Sequential edits to a nanobody against an EF-hand domain protein from Rozella allomycis

The chemical problem at this site is a greasy surface set among charges. The target is the EF-Hand 1, calcium-binding site domain-containing protein from Rozella allomycis, and the chain used here may be only one domain of it. Its helices expose hydrophobic side chains, including L66, C86 and L89, while K62, E65, E56 and D91 lie close by. A binder has to cover the first group without leaving the second poorly matched. Every structure and every outcome below is a computer prediction, not a laboratory measurement.

Target sequence: MAELIPPFLTPKNQLSPLFEKIFTSIFKKYDLDQDGCLNKSELDAFALATNGEQFEEESLKKILELVEKNEQGFLTLKGFLQMYACQALADKDETWNDLKTHGFSYDYILEKMKRKEPIVPKHQIGRKNKSKKNHK

The binder is a nanobody, numbered sequentially along the chain shown rather than by an antibody scheme.

Starting design: DVQLVESGGGLVQPGGSLRLSCAASGDDLDSYAVGWYRQAPGKQRELVATIMFAGFYRYADSVKGRFTISRDNAKNTVYLQMNSLRPEDTAVYYCNASSFVTVRRPQDYWGQGTLVTVSS

Backbone model:
Amino acid sequence: MAELIPPFLTPKNQLSPLFEKIFTSIFKKYDLDQDGCLNKSELDAFALATNGEQFEEESLKKILELVEKNEQGFLTLKGFLQMYACQALADKDETWNDLKTHGFSYDYILEKMKRKEPIVPKHQIGRKNKSKKNHK
Amino acid sequence: DVQLVESGGGLVQPGGSLRLSCAASGDDLDSYAVGWYRQAPGKQRELVATIMFAGFYRYADSVKGRFTISRDNAKNTVYLQMNSLRPEDTAVYYCNASSFVTVRRPQDYWGQGTLVTVSS
């Protein structure tokens, strides 16, 4: 086995503690009103950032049929984690691509683990906010 | 590609039981979300029960406590145990398997269906 990072899933096929924390941090980036759910606009922003396009309506309907959502039909944090547990079981490479897009490449996570440092998105200081350009 | 074949339907009296089977070939169901749907004449297809890995189960309210979905990975088969059957359970029951290779576009596979008739 070439990987030193813990697996995505526990033996019970739930997200491992490491990846639960990582995917929770991604969810919180899009939960702009901090209500613990993603509405349609927030989900579309997540999909655009992750895959370059919004969810197809039939695909989103299917996802929301299968995972936890609130009474308004919004995806809960638990539903988001369920969705990624499903993807991780089906296709680890696609899951790594999503993580890389959100600042969590394999090598970056491995480096942080070796140094026992907090695992935050690599782009947090370099994301498109004005941290470097907007100091004036 | 996965192919799904339902079996176990039939005619049963109210209060009776049936067990439906959804046997898969061409791929393993281990990583699929599998659901049972039903369609009565003149009605839209509706979700009855789903099973995802890790014990994620969902049931329609109309069947809770009466129906149980289960998976036998060794036989590559998902089951729907239907107890305390009522005439309103009469429908064609379809098995669906959904692959989550890409979360934004799950791929669906459907069986041909198996008829359940609950009648005196």

In the starting model, CDR2 residues M52 and F53 and CDR3 residue F100 cover the target's hydrophobic surface. Framework residue Y37 hydrogen-bonds to target K62 and E65, and CDR3 residues R104, R105 and D108 form salt bridges with target E53, E56 and K62. Each trial below is compared with the running best, which at first is this design.

Trial 1. The edit is R104G, in CDR3. Predicted binding is unchanged, and the running best stays as it was. R104 packs on target N51, E53 and F55 and pairs with E53; G104 keeps only its backbone hydrogen bond to S59. Binder R105 now forms a salt bridge with E53, which may offset the lost charge pairing.

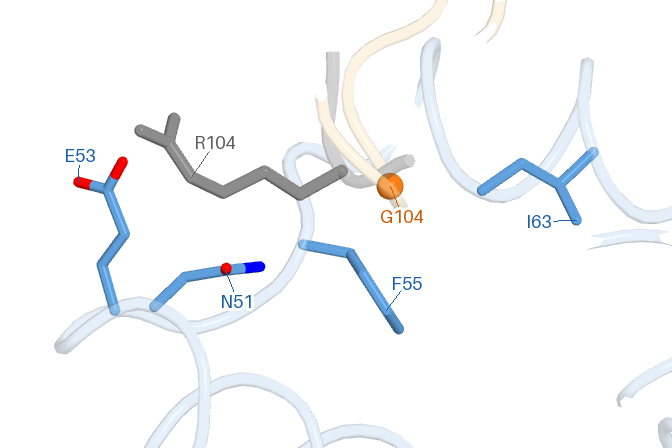
Trial 1: close-up of R104G with target residues N51, E53, F55 and I63; the old side chain is gray, the new one orange and the target's residues blue. Dashes in these pictures mark polar contacts in a single prediction; only those that persist from model to model count as bonds in the text.

Trial 2. The edit is A54R, in CDR2. It ranks about level with the running best and is not carried forward. A54 makes only slight contact with target K12 and Q14, and R54 settles on nothing. A positive side chain has little to gain beside K12, which is a plausible reason for the lack of benefit. Elsewhere, binder F53 loses L89, and the hydrogen bonds from R58 to the backbone of E65 and from S98 to K62 disappear.

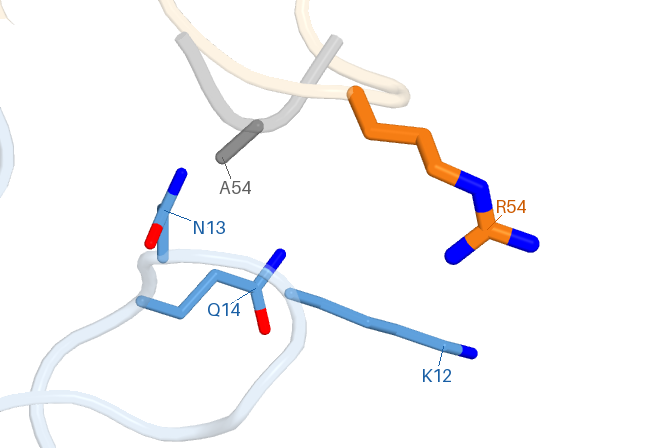
Trial 2: close-up of A54R with target residues K12, N13 and Q14.

Trial 3. The edit is F56H, in CDR2. The prediction separates it from the running best in neither direction, so F56 stays. F56 packs on target Q82, whereas H56 only grazes Q14 and Q82. Binder M52 picks up packing on Q82, which may make up for the smaller, more polar ring.

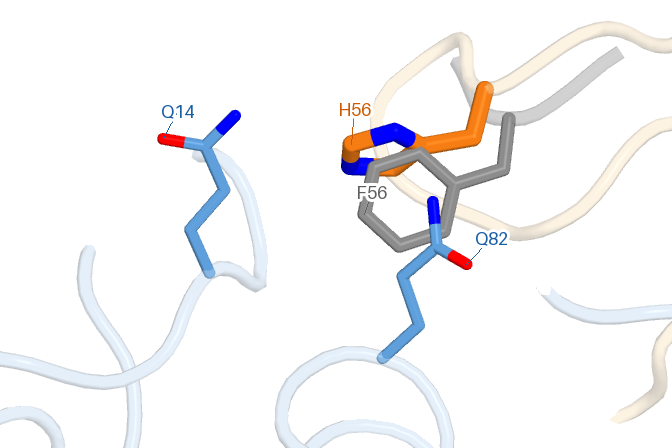
Trial 3: close-up of F56H with target residues Q14 and Q82.

Trial 4. The edit is V103F, in CDR3. It is expected neither to help nor to hurt, and V103 is retained. V103 packs on target M83 and Q87 and makes a backbone hydrogen bond to Q87. F103 reaches F55 and Y84 as well, but that backbone bond is gone, and neighboring R104 loses its salt bridge with E53 and its packing on F55. The added aromatic contact seems to be paid for next door.

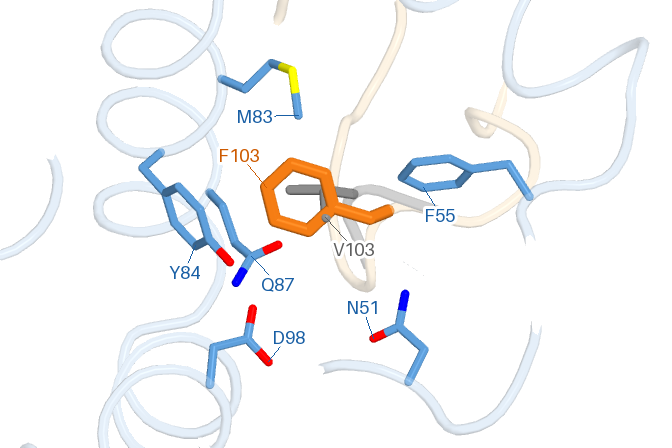
Trial 4: close-up of V103F with target residues N51, F55, M83, Y84, Q87 and D98.

Trial 5. The edit is D108R, near the end of CDR3. It ranks worse, and the running best keeps D108. D108 packs on target K62 and forms a salt bridge with it. The model does not place R108 reliably, so its new contacts cannot be read, but putting a positive charge where a negative one met K62 probably causes repulsion.

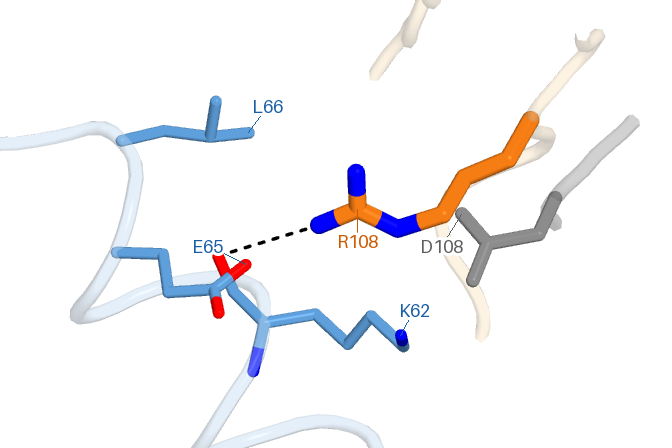
Trial 5: close-up of D108R with target residues K62, E65 and L66.

Trial 6. The edits are A54S in CDR2 and D108W in CDR3. Together they come out behind in the prediction, and neither is kept. Position 54 had only slight contact with target K12 and Q14, while D108 held its salt bridge with K62. Neither new side chain is placed with confidence. Loss of the charge pairing at 108 may contribute, though the pair of edits cannot be separated.

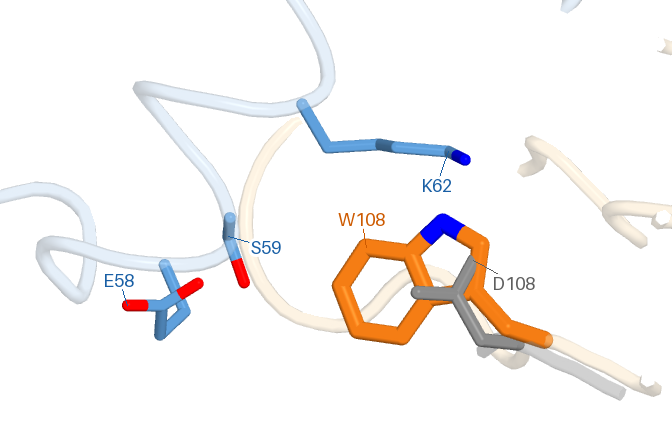
Trial 6: close-up of D108W with target residues E58, S59 and K62.

Trial 7. The edits are S98D and D108F, both in CDR3. The double edit is expected to be a weaker binder and is dropped. Before it, S98 hydrogen-bonds to target K62 and D108 forms a salt bridge with the same lysine. The edits move the acid from 108 to 98, but the model gives no dependable position for either residue, so the contacts do not show which edit is at fault.

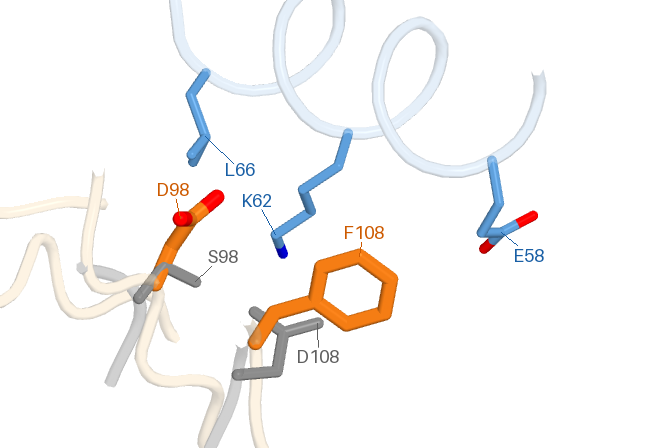
Trial 7: close-up of S98D and D108F with target residues E58, K62 and L66.

Trial 8. The edit is F100V, in CDR3. Its rank is essentially that of the running best, which keeps F100. F100 packs on target L66, C86 and Q87; the smaller V100 packs on I63 and L66. Binder V101 gains C86 but loses D91, V103 gains F55, and R104 exchanges its salt bridge with E53 for a hydrogen bond to N51. The neighbors appear to cover part of what the smaller side chain gives up.

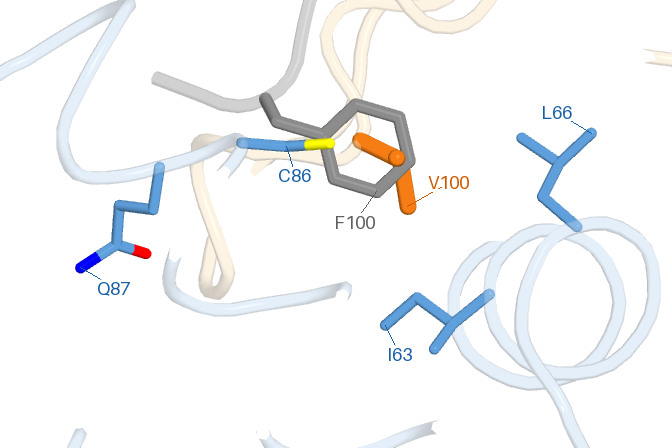
Trial 8: close-up of F100V with target residues I63, L66, C86 and Q87.

Trial 9. The edits are S31T in CDR1 and R104K in CDR3. Predicted binding does not move, and neither edit is carried forward. T31 packs on target L89 just as S31 did. K104 keeps its positive charge but loses the contacts with N51, E53 and F55, leaving a slight touch on S59. As with G104, losing R104's salt bridge brings no predicted penalty.

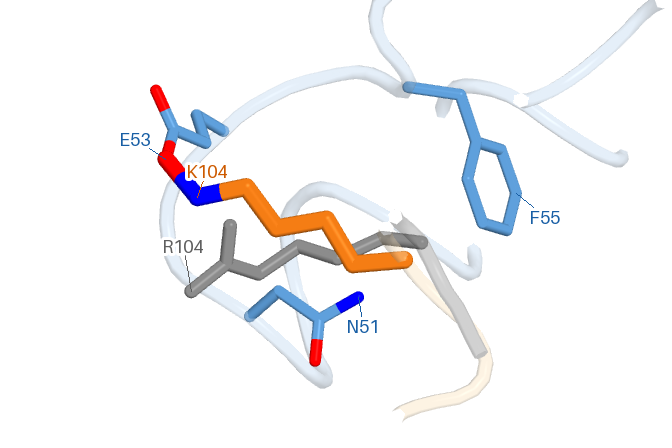
Trial 9: close-up of R104K with target residues N51, E53 and F55.

Trial 10. The edit is A33V, in CDR1. It ranks far better and becomes the running best, so V33 is carried forward. Both A33 and V33 pack on target L66, but valine offers more hydrophobic surface, a likely source of the gain. Binder M52 also reaches Q82 and F100 reaches I63. This comes despite the loss of S98's hydrogen bond to K62 and R104's backbone bond to S59.

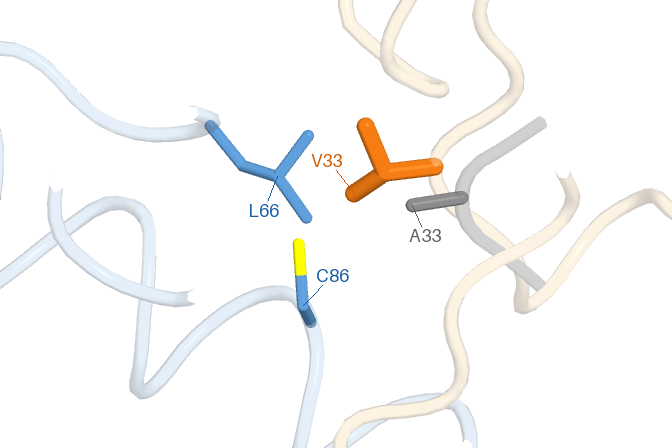
Trial 10: close-up of A33V with target residues L66 and C86.

Trial 11. The edits are S31Q in CDR1 and T102S in CDR3. The combination ranks worse, and the running best is unchanged. S31 packs on target L89 and A90, while Q31 keeps only L89. T102 packs on E94, and S102 merely brushes E94 and Q87. Binder V101 also loses its contacts with D91 and Q87. The weaker packing fits the result, but the two edits were not tested apart.

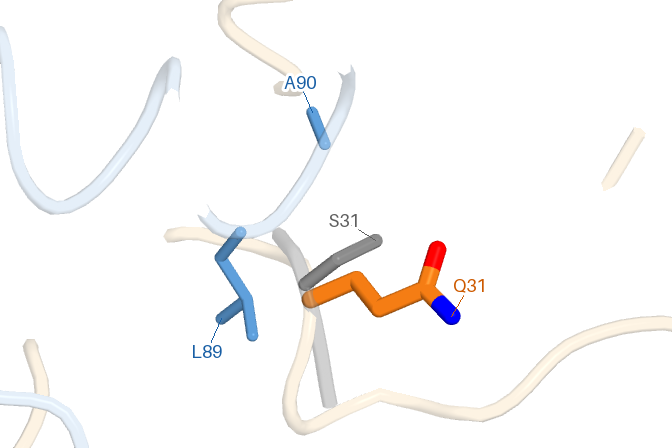
Trial 11: close-up of S31Q with target residues L89 and A90.

Trial 12. The edit is R104Y, in CDR3. It is expected to be a stronger binder than the running best and replaces it, so Y104 is carried forward with V33. R104 packs on target N51 and E53 and pairs with E53. Y104 gives that up to pack on F46, A47, T50, N51 and F55, with hydrogen bonds to Y84 and D98. An aromatic ring probably suits this largely hydrophobic surface better than a charged chain.

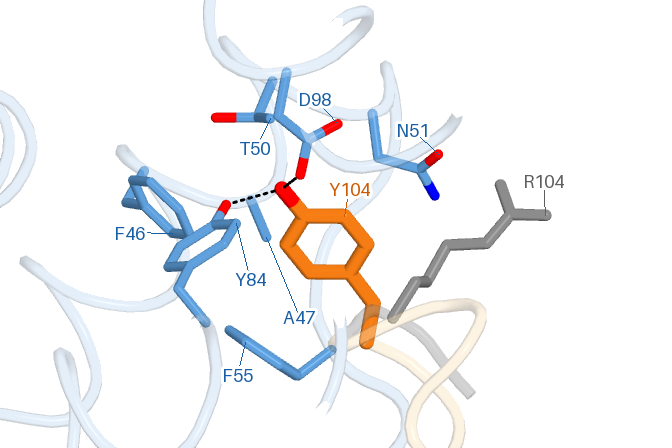
Trial 12: close-up of R104Y with target residues F46, A47, T50, N51, F55, Y84 and D98.

Trial 13. The edits are Y104F and D108S, both in CDR3. The pair comes out ahead in the prediction, and both are carried forward. F104 keeps all of Y104's packing but none of its hydrogen bonds to target Y84 and D98. S108 replaces the salt bridge with K62 by a hydrogen bond to it, and binder P106 now packs on K62. This trial alone cannot say which edit brings the improvement.

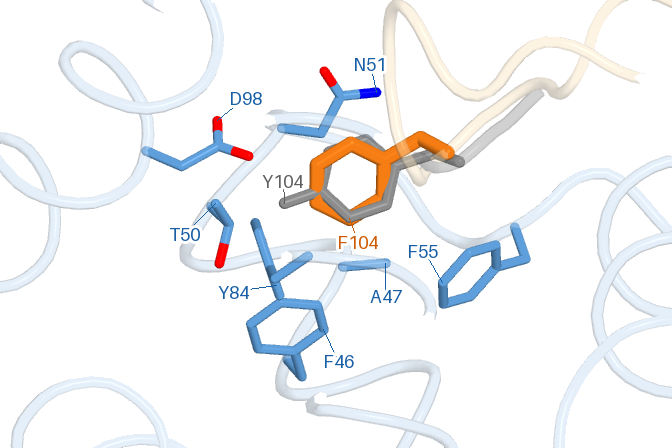
Trial 13: close-up of Y104F with target residues F46, A47, T50, N51, F55, Y84 and D98.

Trial 14. The edit is F104Y, which restores tyrosine while leaving S108 in place. Predicted binding is greatly reduced, and F104 stays. Y104 still packs on target T50, N51 and F55 and hydrogen-bonds to D98, but it loses F46 and A47. The cost of burying a polar hydroxyl may outweigh that bond. The comparison favors F over Y at 104 when S108 is present; it does not show what S108 does alone.

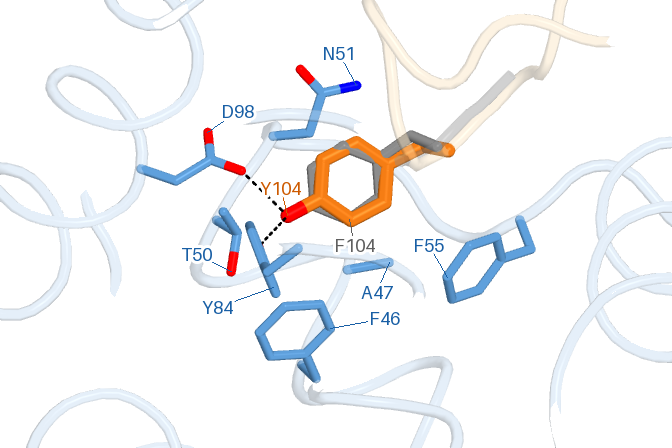
Trial 14: close-up of F104Y with target residues F46, A47, T50, N51, F55, Y84 and D98.

Trial 15. The edit is V33Q, in CDR1. It ranks worse, and the running best retains V33. V33 packs on target L66, while Q33 packs on C86 instead. New hydrogen bonds appear elsewhere, from R58 to the backbone of L64 and from S98 to K62, yet they do not rescue the prediction. A polar side chain is likely a poor match for this hydrophobic spot.

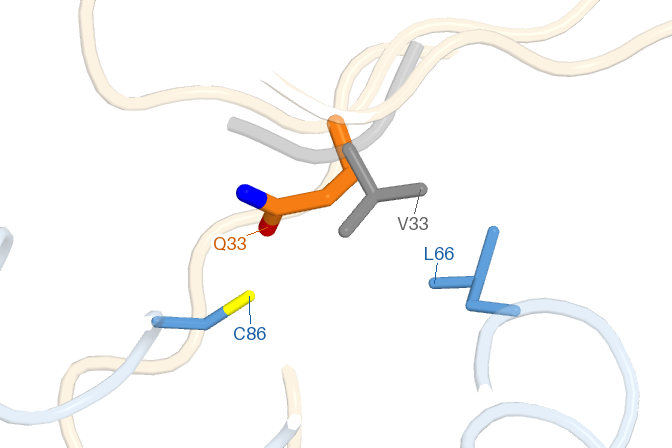
Trial 15: close-up of V33Q with target residues L66 and C86.

Trial 16. The edit is S98F, in CDR3. It is expected to hurt binding badly, and S98 is kept. S98 touches target K62 and L66 only lightly, whereas F98 packs on K62, I63 and L66. Those gains come as binder F100 loses L66 and P106 loses K62. The bulky ring probably displaces packing that was already in place.

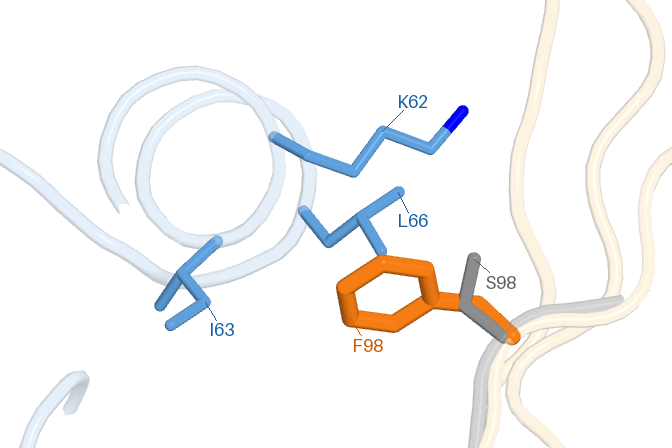
Trial 16: close-up of S98F with target residues K62, I63 and L66.

Trial 17. The edit is V33L, in CDR1. It falls far behind the running best in the prediction, and V33 remains. L33 packs on target L66 as V33 does, but framework residue Y37 loses its hydrogen bonds to K62 and E65 and its packing on E65. Leucine is equally greasy in character but larger, so size is the likelier problem.

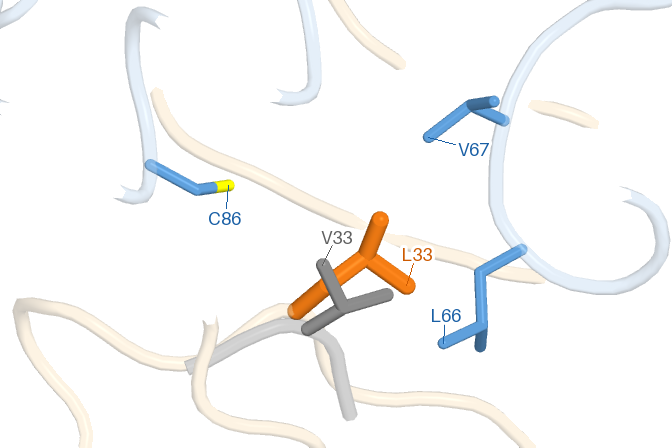
Trial 17: close-up of V33L with target residues L66, V67 and C86.

Trial 18. The edits are A54E and F56D, both in CDR2. Together they leave predicted binding about where it was, and the running best stands. A54 packs on target Q14, but E54 finds no lasting contact. F56 packs on K78 and Q82, while D56 only skims Q82. Binder R58 gains a hydrogen bond to the backbone of L66, which may compensate in part.

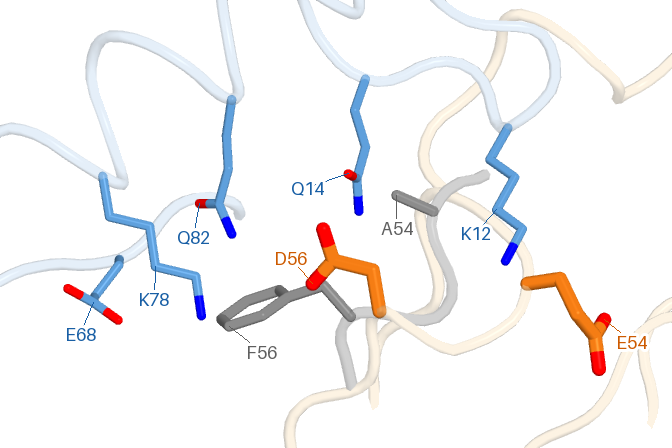
Trial 18: close-up of A54E and F56D with target residues K12, Q14, E68, K78 and Q82.

The overall best is therefore the design from trial 13, which carries A33V, R104F and D108S relative to the start. It is predicted to be a far stronger binder than the starting design.

Final design: DVQLVESGGGLVQPGGSLRLSCAASGDDLDSYVVGWYRQAPGKQRELVATIMFAGFYRYADSVKGRFTISRDNAKNTVYLQMNSLRPEDTAVYYCNASSFVTVFRPQSYWGQGTLVTVSS

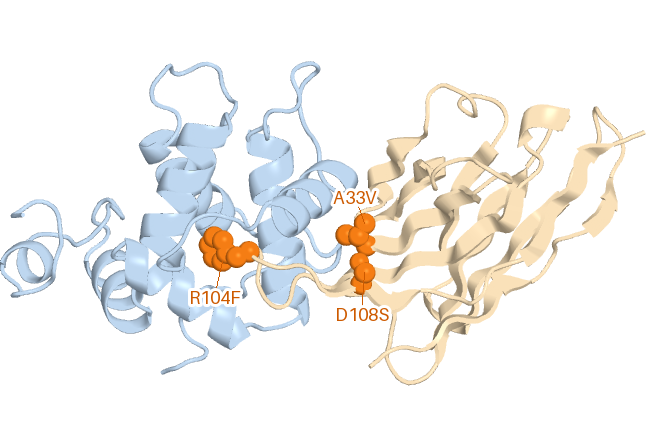
The whole final complex, with the target pale blue, the binder pale orange and the side chains that differ from the start shown as orange spheres.

Taken together, the predictions favor a binder that meets this target with well-sized hydrophobic side chains. Position 33, against target L66, favors valine: alanine ranks lower, glutamine is too polar and leucine probably too large. Position 104, facing F46, A47, T50, N51 and F55, favors an aromatic ring, and phenylalanine over tyrosine once S108 is present. Arginine there can become glycine, or lysine alongside S31T, without a predicted change, so its salt bridge with E53 appears to matter little.

Near K62, position 108 favors a small side chain that can pair with the lysine. Aspartate and serine both appear in favored designs, though serine was never tested alone. Arginine is best avoided, and tryptophan and phenylalanine look unfavorable, with the caution that each came with a second edit. Position 98 should stay small, since phenylalanine there is strongly disfavored.

F100 spans I63, L66, C86 and Q87 in the final model, although valine did equally well in the starting design. Positions 54, 56 and 103 tolerate several changes without predicted gain, so they offer less leverage. M52, F53 and Y37 also hold the modelled interface together, but no edit tested them directly. The broader lesson is that a new contact is worth little if it costs a neighbor its own.